# Side-chain replacements in a minibinder against a CBS-domain protein

The target is a putative signal-transduction protein with CBS domains: MENTLHAVLKDKGVALYSVDADVPVAEAIKTMADGHVGCVLVMEKGSLRGIFTERDVMIRVVHDGKDPAQTPVSEVMTREVAVVPPTMTVEEAMVVCLERRVRHLPVYDGSDLEGVVSSGDLMRWVIGDQKHMIDDLIQYIYIGR

The starting design is a minibinder of 67 residues: SLKREAIILKAKPARLKYRAEAIMNMENPSEEEGREPMRLLLESYKVQRELDKVAKAYKEEEARKNQ

The two are predicted to dock like this:
Amino acid sequence: MENTLHAVLKDKGVALYSVDADVPVAEAIKTMADGHVGCVLVMEKGSLRGIFTERDVMIRVVHDGKDPAQTPVSEVMTREVAVVPPTMTVEEAMVVCLERRVRHLPVYDGSDLEGVVSSGDLMRWVIGDQKHMIDDLIQYIYIGR
Amino acid sequence: SLKREAIILKAKPARLKYRAEAIMNMENPSEEEGREPMRLLLESYKVQRELDKVAKAYKEEEARKNQ
């Protein structure tokens, strides 16, 4: 069984959303809310320029007192983005998150955007997978002797 | 022995997972505390690989004994 970002995205099952860099924050927030997603990709002329997250809303919009109707999303988005392939393993992606200090990984297969994997997605995947493996091994050693 | 090695390693993934989940549920983690769950889970993943190797070796040894 492969523990790849493709598998994580398939299990996650969330829609992928993007906005243009010059839309107001209010529009980006509406896109997040309507789509039930925690982030949106910010595009400009077909190029990924950043991501806009619920954390950005809390810190760079609400805390910093920006007007969501008048502030372009590009002003408050997260620009530090590490793009990764869908064949990257979960372990490799966790290392990228730690080394690059990023919380979201846009997943591209060549020019095709497949989705976004968050550090939370990776952690939940590992916790779920390790729970099954740990329980099986304990049972094998203690019960299935 | 391989069985003893597996027993020694069995508690570590659970402890690492428990600590990671506890930090993930904190209301106001510092920036470094927010990164700690990922570090703990990565370490747990590496330990799991060692357990898989030990478990495989143990099963292969048992199969040889039953030939």

The site on the target is mostly helical. One stretch supplies Glu91, Met94, Val95 and Leu98, with Arg101 in the loop that follows, and another runs from Ser119 to Tyr142. The binder lays two helices against this surface, and the second makes most of the starting contacts.

All structures and effects here come from a prediction model, with nothing measured in the laboratory. Each round makes one replacement in the best design so far, called the reference, and only an improvement is carried forward.

## Helix 1 and the surface around target Ile127

Round 1 makes the replacement Lys10Leu, at a lysine that has no steady contact with the target. The Lys10Leu variant is predicted to keep its affinity, so the starting design remains the reference. The leucine reaches target Leu137, but this contact brings no evident benefit here.

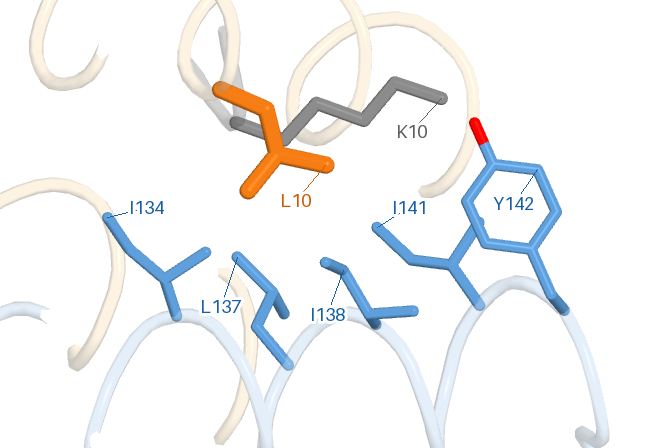
Lys10Leu is shown with the old side chain in gray, the new one in orange, and target Ile134, Leu137, Ile138, Ile141 and Tyr142 in blue. The close-ups each come from a single predicted structure, whose polar contacts are dashed; the text counts only contacts that most of the models share.

Round 2 reverses a charge with Glu21Lys, where the glutamate rests against target Ile127. With Glu21Lys, the binder is expected to bind just as tightly. Lysine meets the same isoleucine, which suggests that the contact uses the carbon stem common to both side chains.

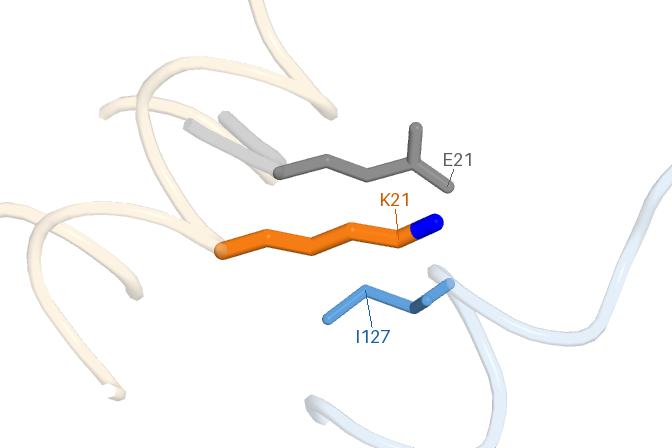
Glu21Lys is shown beside target Ile127.

Round 3 tests Lys17Val. The lysine lies against target Ile127, with its positive charge close to that of target Lys131. The binder with Lys17Val should, by prediction, bind more avidly, and it becomes the reference.

Valine keeps the Ile127 contact and adds target Gln130. Elsewhere, binder Met38 reaches target Cys97, while the salt bridge from binder Glu32 to target Arg101 and the hydrogen bond from binder Tyr45 to target Asn3 disappear. The gain probably comes from removing a repulsion while placing a compact nonpolar group against an isoleucine.

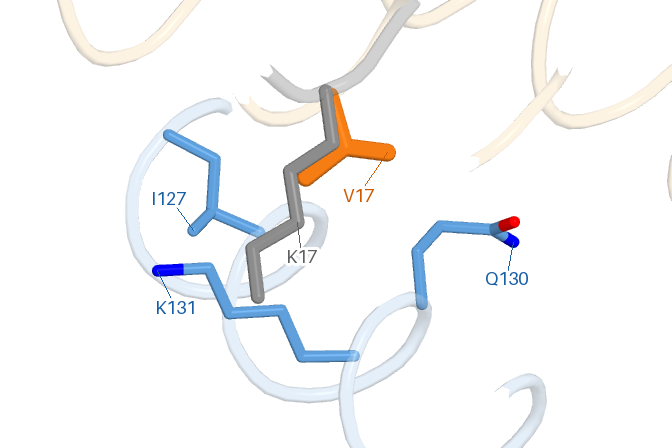
Lys17Val is shown with target Ile127, Gln130 and Lys131.

## Helix 2 near target Met133

Round 4 introduces Leu51Tyr at a leucine with no consistent target partner. Predicted binding after the replacement is unchanged, and the leucine stays. Tyrosine finds no lasting partner either, so its larger ring apparently adds nothing to the interface.

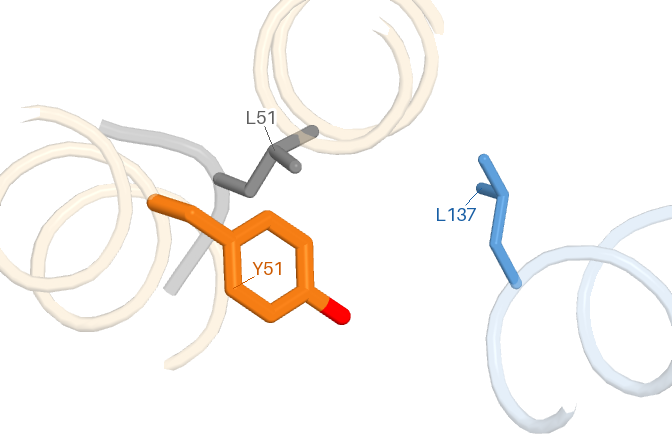
Leu51Tyr is shown with target Leu137.

Round 5 makes Gln48Asp, where the glutamine only grazes target Met133. Once it is introduced, the modelled binder is neither tighter nor weaker. Aspartate brushes target Gln130 and Met133, and binder Met38 loses Cys97. Such light contact may explain why a shorter, charged side chain is tolerated.

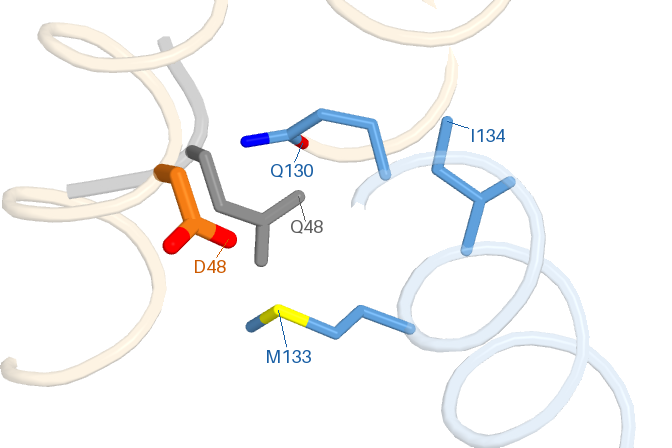
Gln48Asp is shown with target Gln130, Met133 and Ile134.

## Helix 1 and the target's C-terminal end

Round 6 returns to Lys10Leu, now in a binder carrying Val17. The lysine again lacks a steady contact. This variant is predicted to gain affinity and becomes the reference.

Leucine now lies against target Ile134, Leu137 and Ile138, a nonpolar patch well suited to a branched hydrocarbon. On helix 2, Ser44 gains a hydrogen bond to target Gln130, and Tyr45 regains target Asn3 and meets Met94. In round 1 the same leucine reaches only Leu137. Val17 may let the helix settle so that Leu10 engages the whole patch, which illustrates how a replacement's value can depend on the rest of the sequence.

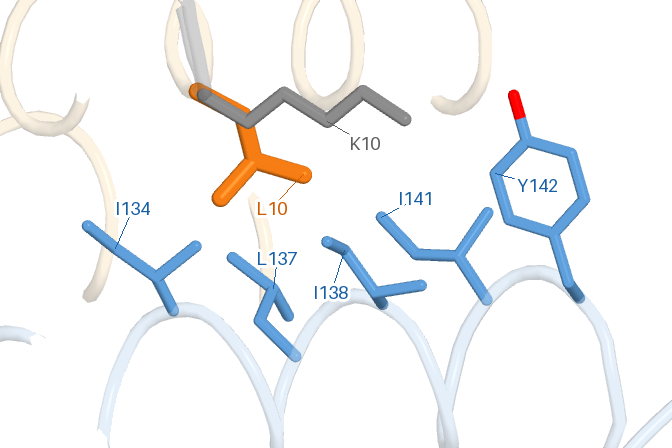
Lys10Leu is shown with target Ile134, Leu137, Ile138, Ile141 and Tyr142.

Round 7 tests Ile7Glu, at an isoleucine touching target Ile141 and Tyr142. With Ile7Glu, the binder is expected to bind about as tightly as before. Glutamate gives up Ile141 but stays against Tyr142 and forms a hydrogen bond to it, so the loss and gain may cancel.

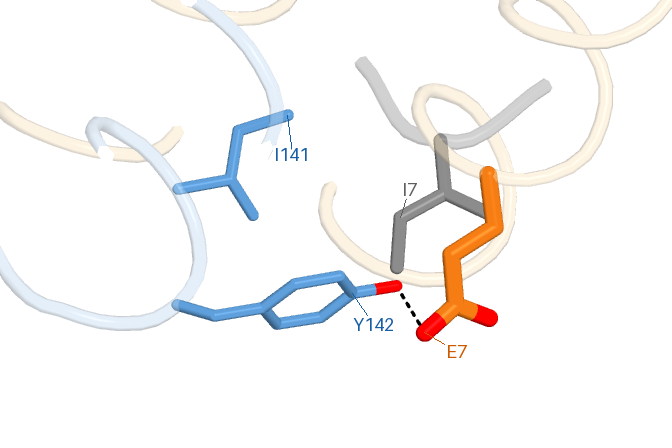
Ile7Glu is shown beside target Ile141 and Tyr142.

## The middle of helix 2

Round 8 enlarges an aromatic residue with Tyr45Trp. The tyrosine forms a hydrogen bond to target Asn3 and contacts Glu91, Met94, Val126 and Gln130. The variant is predicted to bind less avidly than the reference and is set aside.

Tryptophan keeps target Glu91 and Val126 and adds Val90, but loses the other partners, while binder Met38 parts from target Leu122. The bulky double ring probably fits this space less well.

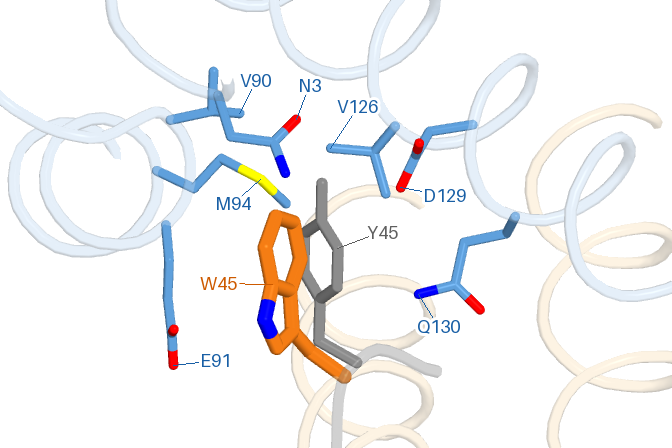
Tyr45Trp is shown with target residues including Asn3, Val90, Glu91, Met94 and Val126.

Round 9 removes a side chain with Leu41Gly. The leucine sits against target Met123, Val126 and Ile127. Computed binding after this replacement is reduced, and Leu41 is retained.

Glycine makes only glancing contact with target Met94, Met123 and Val126, and binder Tyr45 shifts its hydrogen bond from target Asn3 to Asp129. The likely cost is a gap in the nonpolar centre of the interface, although glycine's flexibility may also destabilize the helix.

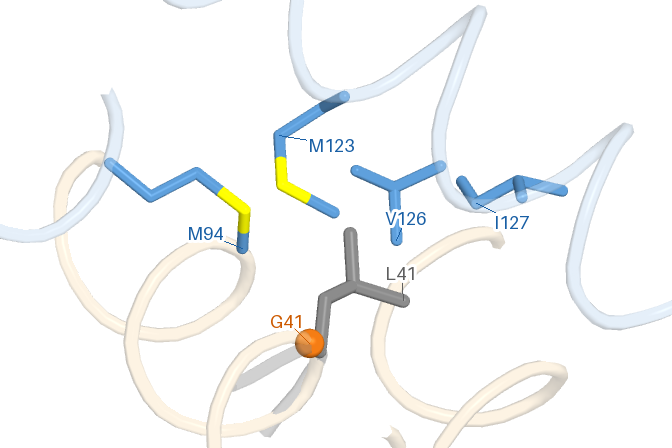
Leu41Gly is shown with target Met94, Met123, Val126 and Ile127.

## Helix 1 opposite target Ile134

Round 10 makes Pro13Leu, at a proline that lightly brushes target Met133 and Ile134. Once Pro13Leu is introduced, the design becomes a much tighter binder in the prediction. It is the new reference, carrying Leu10, Leu13 and Val17.

Leucine settles against target Ile134. Some contacts lapse: binder Val17 with target Lys131, Met38 with target Leu122, and the hydrogen bond from Tyr45 to target Asn3. The contacts alone hardly explain so large a gain. Proline lacks the amide hydrogen needed for a helical hydrogen bond, so its removal plausibly regularizes helix 1 while leucine extends the nonpolar face. This round cannot separate the two effects.

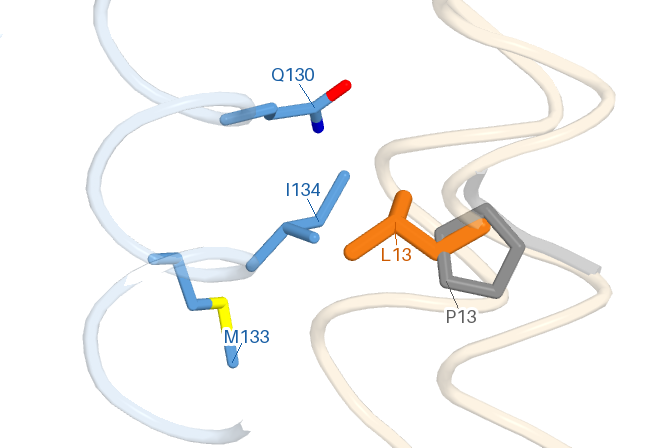
Pro13Leu is shown with target Gln130, Met133 and Ile134.

## Helix 2 around target Met94 and Leu98

Round 11 removes a hydroxyl group with Tyr45Phe. In this reference the tyrosine contacts target Glu91 and Val126. The Tyr45Phe variant is predicted to keep its affinity. Phenylalanine holds both partners, so the hydroxyl appears dispensable. Nearby, binder Leu41 gains target Met94, and binder Arg39 loses target Leu98.

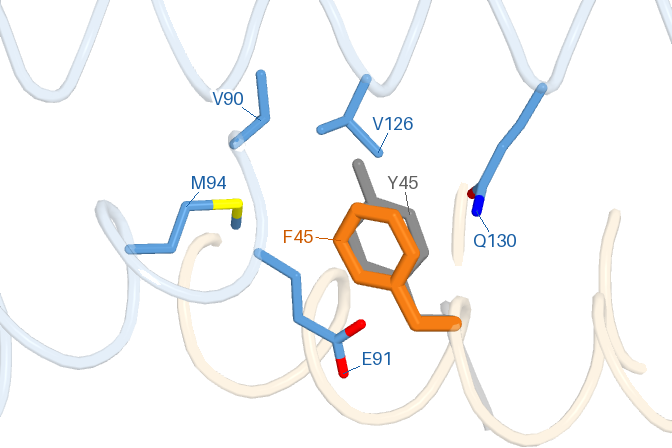
Tyr45Phe is shown with target Val90, Glu91, Met94, Val126 and Gln130.

Round 12 tests Arg35Lys. The arginine donates a hydrogen bond to the backbone of target Leu98 and leans on both Leu98 and the like-charged Arg101. With Arg35Lys, the binder is expected to bind just as tightly.

Lysine holds no steady contact, and binder Pro37 and Arg39 lose target Met123 and Leu98, respectively. The arginine's interactions seem to be worth little overall, perhaps because repulsion from Arg101 offsets them.

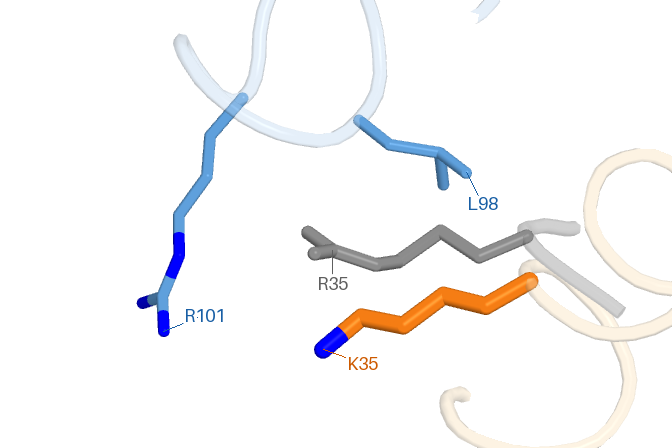
Arg35Lys is shown with target Leu98 and Arg101.

Round 13 introduces Met38Ile, where methionine reaches target Met94, Leu98, Ser119 and Met123. The modelled variant should bind as avidly as the reference. Isoleucine loses only Ser119, while binder Val17 gains target Lys131 and binder Leu41 gains target Met94. Keeping the nonpolar partners is apparently sufficient.

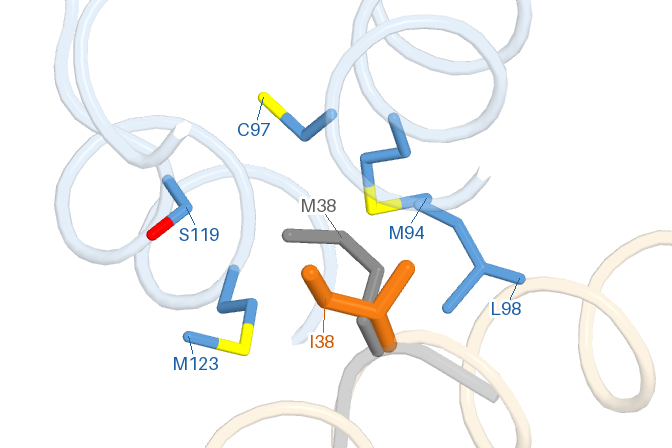
Met38Ile is shown with target Met94, Cys97, Leu98, Ser119 and Met123.

Round 14 makes Tyr45Met, exchanging the ring that touches target Glu91 and Val126 for a flexible chain. Predicted binding after Tyr45Met is essentially unchanged.

Methionine keeps both partners and adds target Met94. Binder Leu13 and Ser44 gain interactions with target Gln130, Val17 meets target Lys131, and Pro37 loses target Met123. Position 45 thus seems to accept a largely nonpolar side chain smaller than tryptophan, aromatic or not, although tryptophan is tested on an earlier reference.

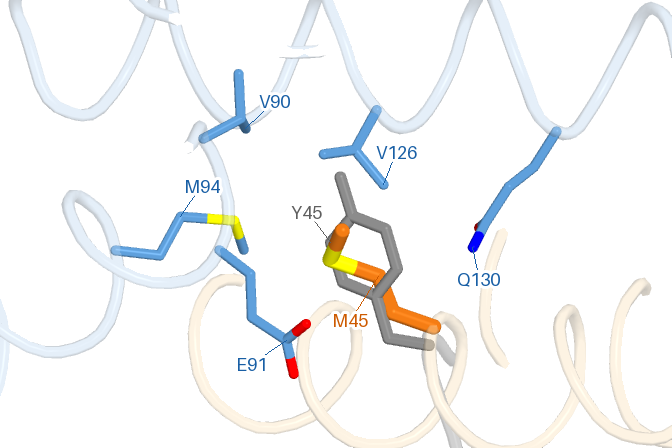
Tyr45Met is shown with target Val90, Glu91, Met94, Val126 and Gln130.

Round 15 tests Glu31Gln, at a glutamate that forms a salt bridge with target Arg55. Once it is introduced, the binder is computed to be neither tighter nor weaker. Glutamine loses the bridge and finds no stable substitute. An ion pair at the rim competes with water, which may explain its small value.

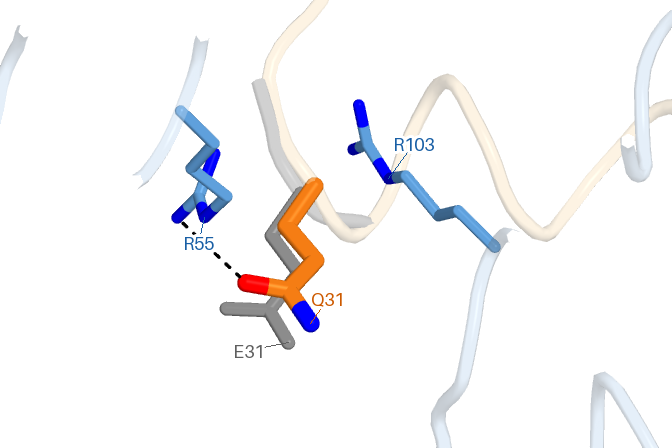
Glu31Gln is shown with target Arg55 and Arg103.

Round 16 makes Met38Val, shortening the side chain that contacts target Met94, Leu98, Ser119 and Met123. The Met38Val variant is predicted to keep its affinity, and the reference stands. Like isoleucine, valine retains every partner except Ser119, which suggests that nonpolar character matters more here than length.

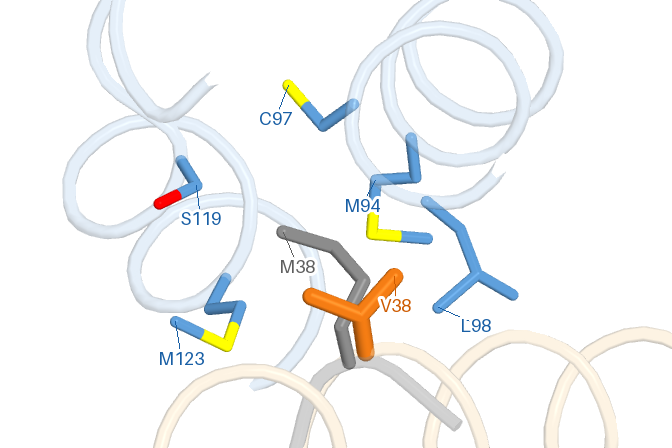
Met38Val is shown with target Met94, Cys97, Leu98, Ser119 and Met123.

## The whole interface

The best design of the series carries Lys10Leu/Pro13Leu/Lys17Val and is predicted to bind far better than the start, with a confidently modelled interface: SLKREAIILLAKLARLVYRAEAIMNMENPSEEEGREPMRLLLESYKVQRELDKVAKAYKEEEARKNQ

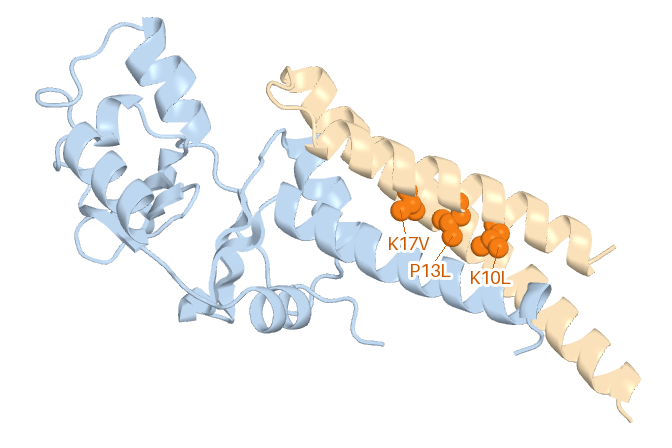
The final complex is shown with the target in pale blue, the binder in pale orange, and the side chains of Lys10Leu/Pro13Leu/Lys17Val as orange spheres.

The predictions favor a continuous nonpolar face on binder helix 1. Leucines at positions 10 and 13 and valine at 17 follow the target's ridge of Ile127, Ile134 and Leu137, with the benefit of Leu10 appearing only once Val17 is present.

On helix 2, they favor leucine at 41 against target Met123, Val126 and Ile127. Position 38 can cover target Met94, Leu98 and Met123 with methionine, isoleucine or valine, and position 45 can meet target Glu91 and Val126 with tyrosine, phenylalanine or methionine. The single replacements at binder positions 7, 21, 31, 35, 48 and 51 make little difference, even where a salt bridge or hydrogen bond is lost.

The choices to avoid, according to these predictions, are proline at 13, lysine at 17 beside target Lys131, glycine at 41 and tryptophan at 45.